# A nanobody against the strands and loops of CpcD

A histidine on a strand of CpcD, a protein from Cyanophyceae, was the landmark of this site, offering both a ring to pack against and a hydrogen-bonding partner. The binder was a 118-residue nanobody, numbered here sequentially and not by an antibody scheme. All structures and binding changes came from a computational model, and none was measured.

Target sequence: MQNSSKCTTSYKILTSPSQYQPCHIRVPDLNKPIAAIRSDGKYYSLFKITDDTQQAVQLIKRLSARGEETIITKTVKGYGIWVFEPEAIA

Starting nanobody: DVQLVESGGGLVQPGGSLRLSCVASGFKIDLEEMGWVRQAPGKGLEWVSEINVFGYRTYADSVKGRFAISRDNAKNTLYLQMNRLKPEDTAVYYCARGEQRTRKLDYAGQGTQVTVSS

Modelled complex:
């Protein structure tokens, strides 16, 4: 979804496990490590896993409208929706 | 529909062990943040242990080294192994599903009573 009146790329879809690395990260507002993925030097925390395509589409739209940078992973178990964590500590 | 059913509580002497079980239905436990919370008589809920979607386990300081959380994804069942039990572990224990960023619980079971007494 790109046009000249909007300069925001809000999500990308990764279908191969080789495109990201599962990890744990810490964020300043939590006292525990959280589940995340690393992709292109950035960390994205897990927002939701769902096998409901309509739920996934609605969540992606909502996150994009709030300006969140997201990654969608597609596996045999369903869709993972991951949100950029700019303050992540690996 | 989502259900969590706890079992395995009972009366045990100090220093004893119990293993709690929580059978889940309506969702797959390996896709969710799962944990145990407890409520002692006259007290609020206290977080005990959690296992995240990658299998990372965390524990409250009061139970570290004595309790072990685990799961069997094929049986869709969560476990809490409780060793070297103390009277202060007396509580109703609840299996819970939550969100990693907020620790907000969206489902919990009916609980199983653990009583540690001579």
């Amino acid at each position: 979804m790109q046009n000249s009146s909007k300069c925001t790329t809000s999500y990308k879809i990764l279908t191969s496990p080789s495109q990201y690395q599962p990890c744990h990260i810490r964020v300043p507002d939590l006292n525990k490590p959280i589940a995340a993925i690393r992709s292109d030097g950035k960390y994205y925390s897990l927002f939701k896993i769902t096998d409901d395509t309509q739920q996934a589409v609605q969540l992606i739209k909502r996150l994009s409208a709030r300006g969140e940078e997201t990654i969608i992973t597609k596996t045999v178990k369903g869709y993972g929706i991951w949100v950029f964590e700019p303050e992540a500590i690996a | 529909d989502v259900q969590l059913v706890e079992s395995g509580g009972g009366l045990v002497q100090p220093g004893g062990s119990l293993r709690l079980s929580c059978v889940a239905s309506g969702f797959k436990i390996d896709l969710e943040e799962m944990g145990w919370v407890r409520q002692a008589p006259g007290k609020g809920l206290e977080w005990v242990s959690e296992i995240n979607v990658f299998g990372y386990r965390t524990y409250a300081d009061s139970v570290k080294g004595r309790f072990a959380i685990s799961r069997d994804n094929a049986k869709n069942t969560l476990y809490l192994q409780m060793n070297r039990l103390k009277p202060e572990d007396t509580a109703v224990y609840y299996c819970a599903r939550g969100e990693q960023r907020t620790r907000k619980l969206d489902y919990a079971g009916q609980g199983t009573q653990v009583t540690v007494s001579s």

In the starting model, binder N52, F54 and Y56 surrounded that histidine, target H24. Binder Q100 and R101, in CDR3, reached the neighbouring strands and acidic loop residues, while D30 and L31, in CDR1, met target K77. Every edit was to the nanobody, and each candidate was compared with the parent sequence, the best design up to that point.

## CDR2 at the histidine

The first candidate, N52R, was far inferior by the score. The asparagine had hydrogen-bonded to target H24, and with arginine the nanobody could not be placed reliably. A long, positive side chain probably did not fit where a short polar one had sat.

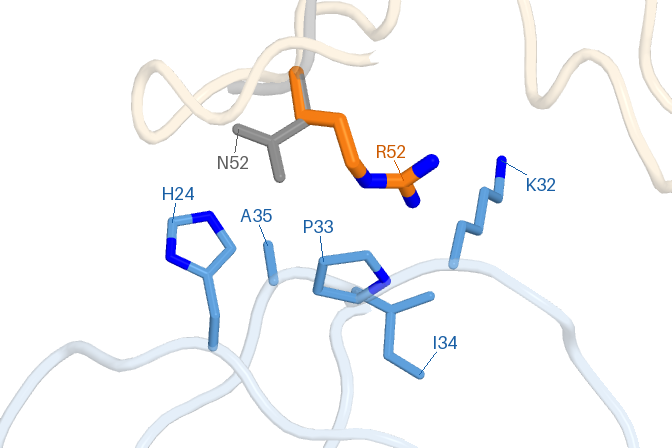
N52R laid onto the parent pose near target H24, P33 and A35, with the old side chain gray, the new one orange and target residues blue. Here and below, any dashes link polar atoms that lie close in one sampled model; the description keeps to bonds found in a majority of the models.

F54W/Y56R was predicted to weaken binding greatly. Binder F54 had lain across target P22, C23, H24, A35, A36 and W82, with binder Y56 against target H24 and P33. No trustworthy pose emerged, so either the larger ring at 54 or the lost ring at 56 could have been responsible.

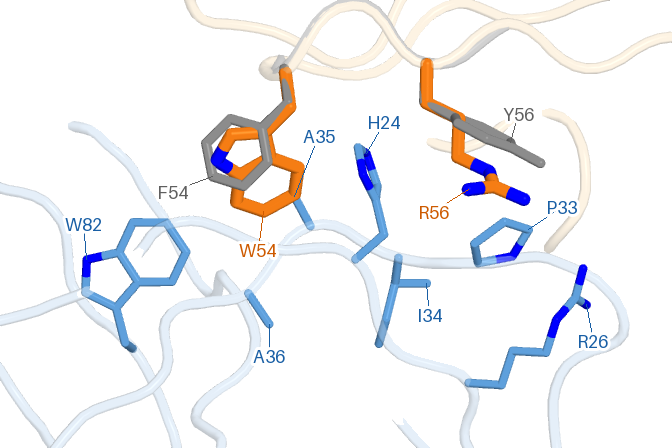
F54W/Y56R superposed on the parent pose, beside target H24, P33, A35 and W82.

## CDR3 and the charged contacts

By the score, D30E/R101H was inferior. Binder D30 had formed a salt bridge with target K77, while binder R101 had bridged target D29 and E85 and leaned on L30. The new arrangement was uncertain. Glutamate kept its charge, so the shorter, mostly neutral histidine seemed the likelier cause, though the pair could not establish that.

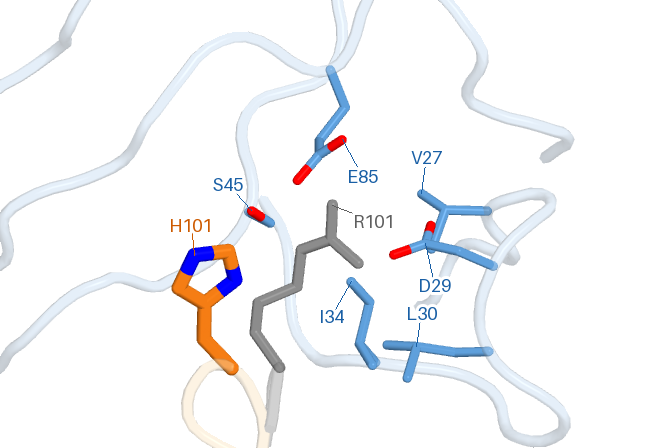
R101H overlaid on the parent pose, with target D29, L30 and E85.

N52D/R103G was superior by the score and became the parent sequence. Aspartate preserved the hydrogen bond to target H24. Glycine made no stable contact, but removed an arginine that had pressed against the like-charged target K32. Elsewhere, binder K28 gained a salt bridge to target D51, and binder D30 lost its bridge to target K77. Relief of repulsion was a plausible explanation, although neither edit was tested alone.

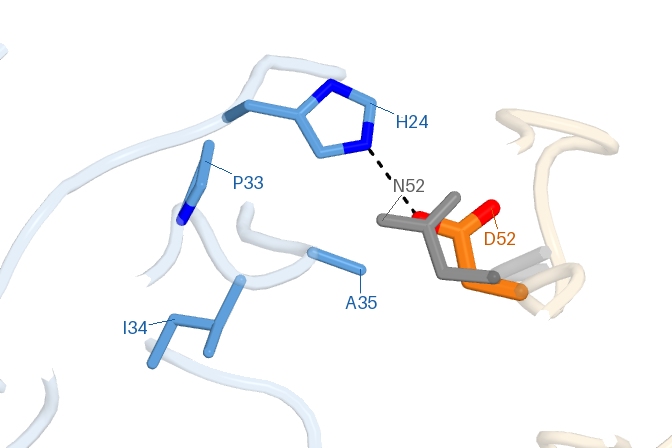
N52D beside target H24, P33, I34 and A35.

For D30Y/R101T, the prediction was much weaker binding. Binder D30 by then only grazed target K77, whereas binder R101 still paired with target D29 and E85. The model gave no dependable placement, but threonine had neither the reach nor the charge to replace those bridges.

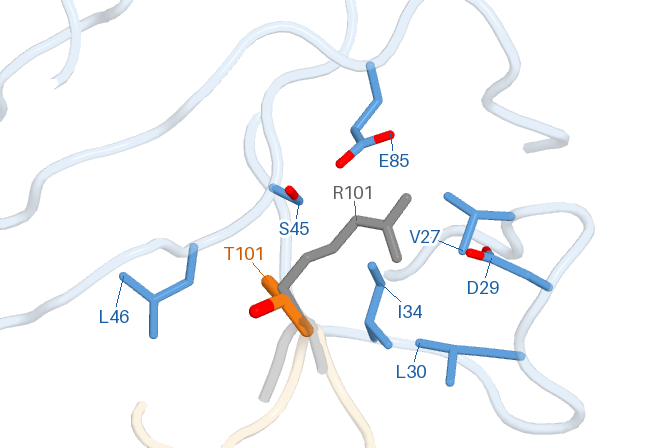
R101T with target D29, L30, L46 and E85.

The single edit T102R was predicted to weaken binding. Threonine had made no lasting contact, and the new arginine bridged target D29 and E85 and rested on V27 and L30. Binder R101, however, gave up target D29 and shifted toward target F47, E68 and V83. The two arginines apparently competed for one acidic site.

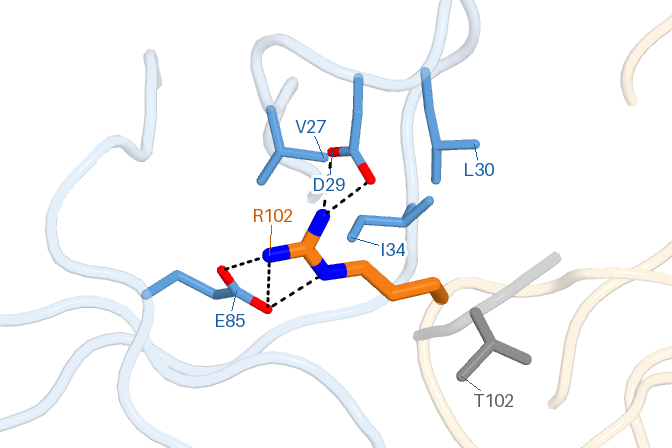
T102R near target V27, D29, L30 and E85, with the old binder laid onto the new pose.

Y56F/T102R came out far inferior by the score, with no reliable pose. Binder Y56 had rested on target H24, while binder T102 had no steady partner. Since T102R alone had cost less, the tyrosine hydroxyl may have mattered, although no hydrogen bond to the target accounted for this.

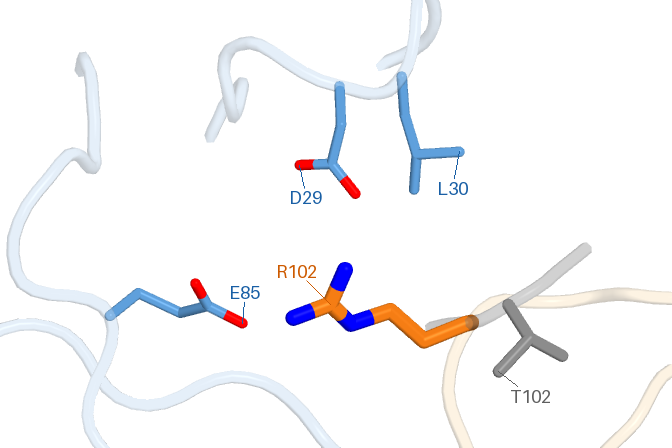
T102R placed on the parent pose, near target D29, L30 and E85.

A large predicted weakening followed Q100Y/R101H. Glutamine had lightly brushed target L30, I34, A35 and L46, and tyrosine settled against L46. Histidine lay on target F47 without the arginine's bridges to D29 and E85. The new ring contacts seemed a poor exchange for that charge pairing.

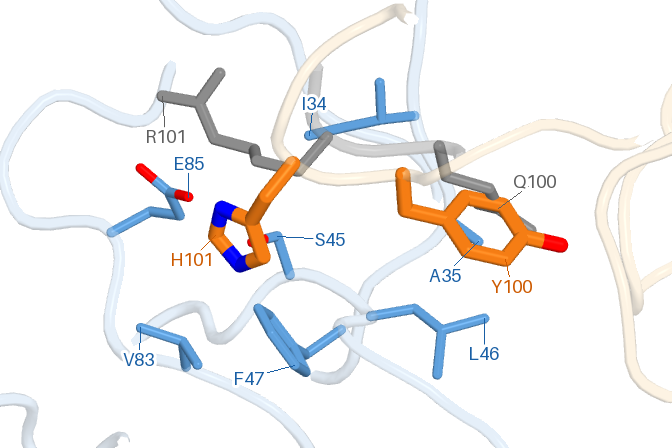
Q100Y/R101H among target I34, L46, F47 and E85.

R101Q on its own was inferior by the score. Glutamine packed against target F47 and hydrogen-bonded to its backbone, but the bridges to target D29 and E85 were gone. This isolated position 101 and suggested that it needed a long, positive side chain, consistent with the histidine and threonine candidates.

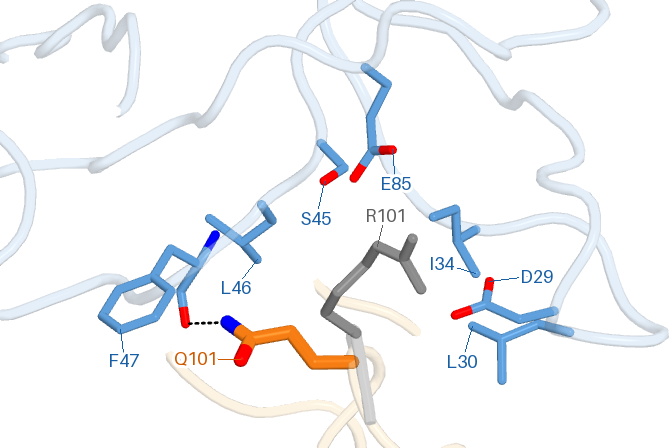
R101Q with target D29, F47 and E85.

## Around target K32 and L46

E33L was predicted to strengthen binding and was carried forward. The glutamate had formed a salt bridge with target K32, whereas leucine found no steady partner, and the bridge from binder K28 to target D51 also disappeared. The contacts did not explain the gain.

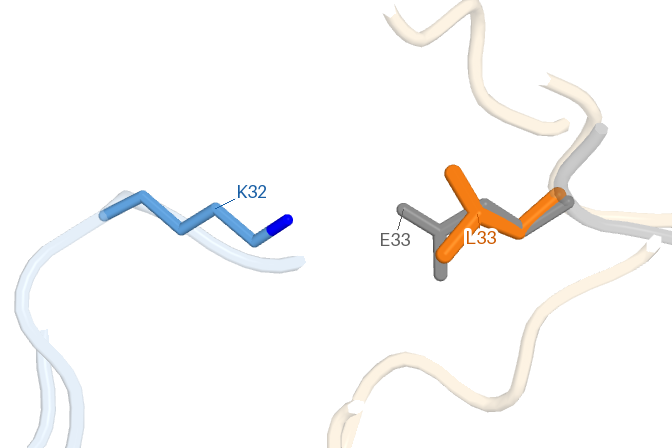
E33L beside target K32.

Taken alone, Q100Y was far inferior by the score. In this parent sequence, glutamine packed against target I34 and A35 and hydrogen-bonded to the backbone of A35 and L46. Tyrosine instead lay along target L46, F47 and K48. Binder Y56 also left target P33, and binder R71 approached the like-charged target K77, suggesting that the bulky ring had displaced the nanobody.

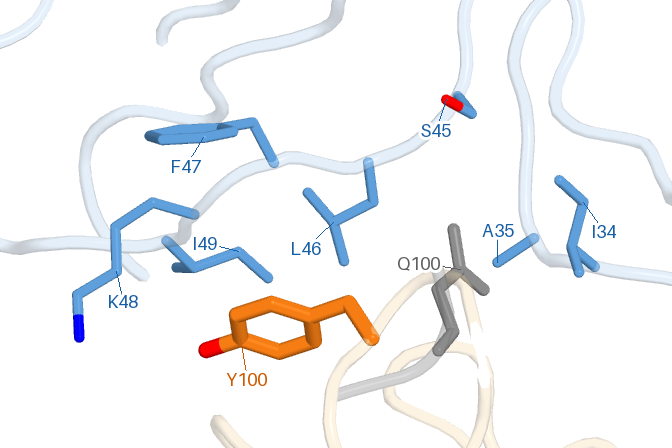
Q100Y among target I34, A35, L46, F47 and K48.

E50Q left predicted binding essentially unchanged and was not kept. A salt bridge to target K32 dwindled to a glancing contact, while binder W47 came to rest on that lysine. The bridge appeared dispensable, or else the new packing made up for it.

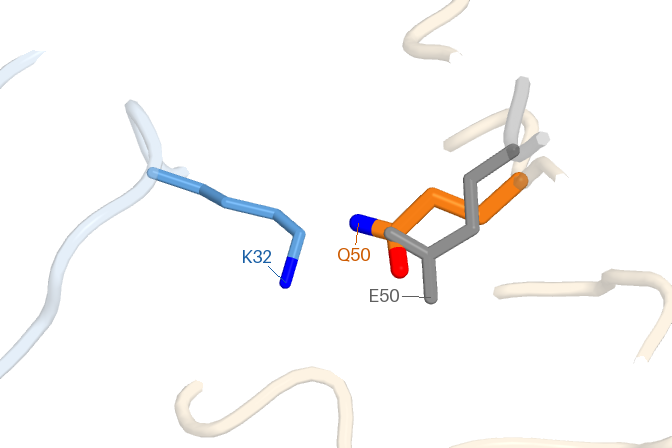
E50Q next to target K32.

The pair E50W/Q100H proved superior by the score and became the parent sequence. Tryptophan gave up the bridge to target K32 without a stable contact of its own, and binder W47 again met the lysine. Histidine packed against target L46, losing glutamine's backbone hydrogen bonds and its contacts with target I34 and A35. These changes offered no clear reason for the gain, and neither edit could be credited separately.

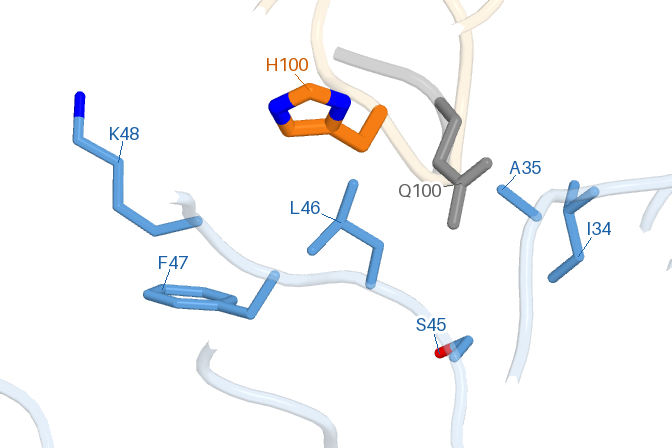
Q100H with target I34, A35, L46 and F47.

## The CDR1 and CDR2 face

V53A/Y56P was predicted to weaken binding sharply. Binder V53 had touched target L46 and I49, and binder Y56 had covered target H24 and P33. The candidate could not be positioned with confidence. Both edits removed packing surface, and proline may also have distorted the loop.

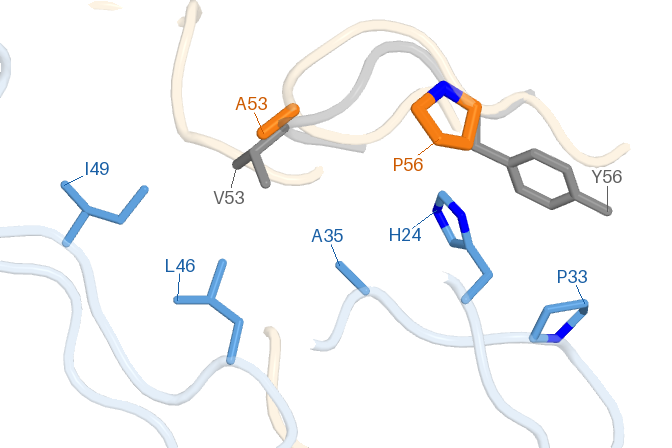
V53A/Y56P laid onto the parent pose, with target H24, P33, L46 and I49.

By the score, D30Y/D52M was far inferior. Tyrosine reduced the salt bridge with target K77 to simple packing, and methionine traded the hydrogen bond to target H24 for contact with P33 and I34. Binder W50 replaced W47 against target K32, binder R101 gained a backbone hydrogen bond to that lysine, and binder T58 met target P33. The added contacts apparently could not offset the lost polar pairings.

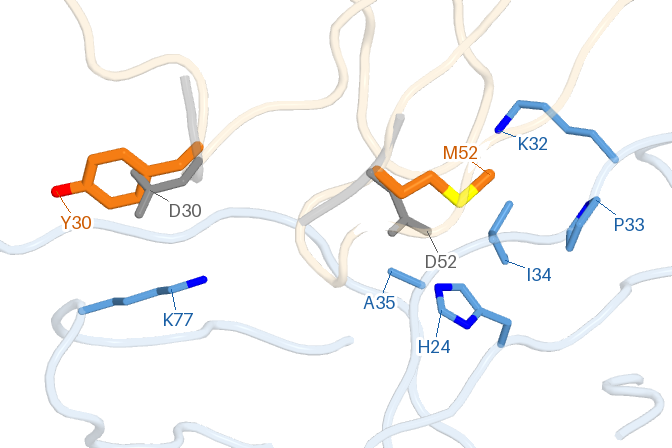
D30Y/D52M with target H24, P33, I34 and K77.

With D52Y/Y56L, predicted binding weakened greatly. Tyrosine packed against target H24 and A35 without the aspartate's hydrogen bond, and leucine kept target H24 but lost P33. Binder F54 also lost target A35, as though the new ring at 52 had crowded it out.

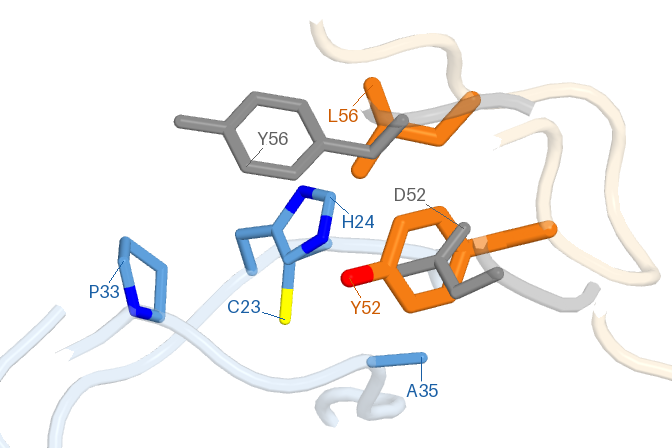
D52Y/Y56L beside target C23, H24, P33 and A35.

L31W/D52G was inferior by a wide margin in the score. Tryptophan kept leucine's contacts with target I49 and K77 and added T50 and D51, while glycine lost hold of target H24. The missing hydrogen bond was a likely cause, given the other candidates at 52, but a penalty from the tryptophan could not be excluded.

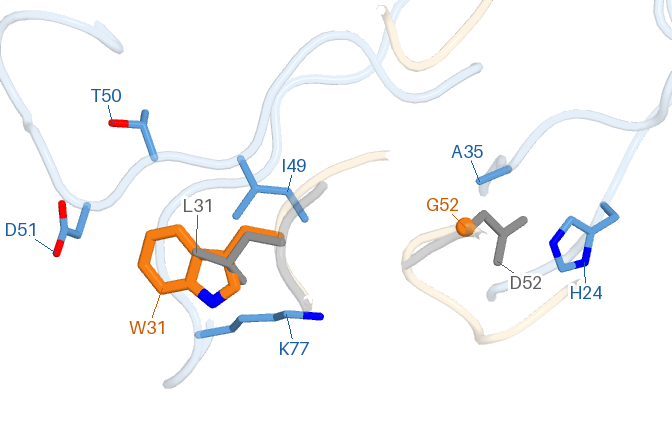
L31W/D52G with target H24, I49, T50, D51 and K77.

## The interface as a whole

The best design carried E33L/E50W/N52D/Q100H/R103G. It was far superior to the start by the score, and its interface was predicted with confidence.

Final nanobody: DVQLVESGGGLVQPGGSLRLSCVASGFKIDLELMGWVRQAPGKGLEWVSWIDVFGYRTYADSVKGRFAISRDNAKNTLYLQMNRLKPEDTAVYYCARGEHRTGKLDYAGQGTQVTVSS

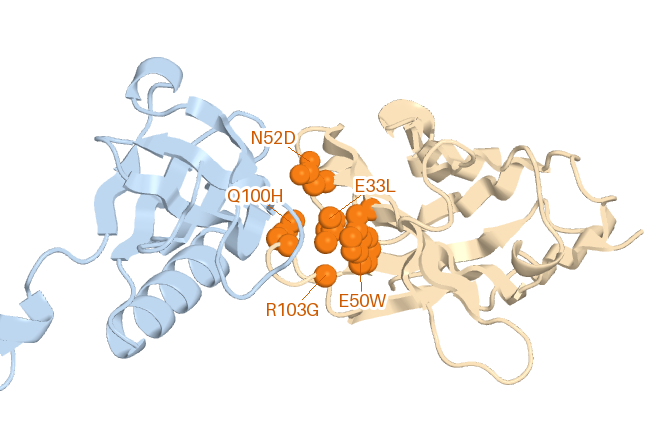
The final complex, with the target pale blue, the binder pale orange and side chains that differ from the start as orange spheres.

The predictions favored a binder that enclosed target H24 with a short hydrogen-bonding side chain at 52, aspartate or asparagine, flanked by phenylalanine at 54 and tyrosine at 56. They also favored arginine at 101, facing target D29 and E85. Binder L31 and V53 supplied modest hydrophobic packing around target I49, binder H100 lay on target L46, and binder D30 paired with target K77. Support for 30, 31, 53, 54 and 56 came only from contacts and combined edits.

Near target K32, the predictions did not require salt bridges from binder 33 or 50, and the best design had hydrophobic residues there and no positive charge at 103. They disfavored a bulky residue or glycine at 52, tyrosine at 100, loss of the arginine at 101, and a second arginine at 102. Extra contacts were no guarantee of better predicted binding, especially when they disturbed the pairings at the histidine or the acidic site.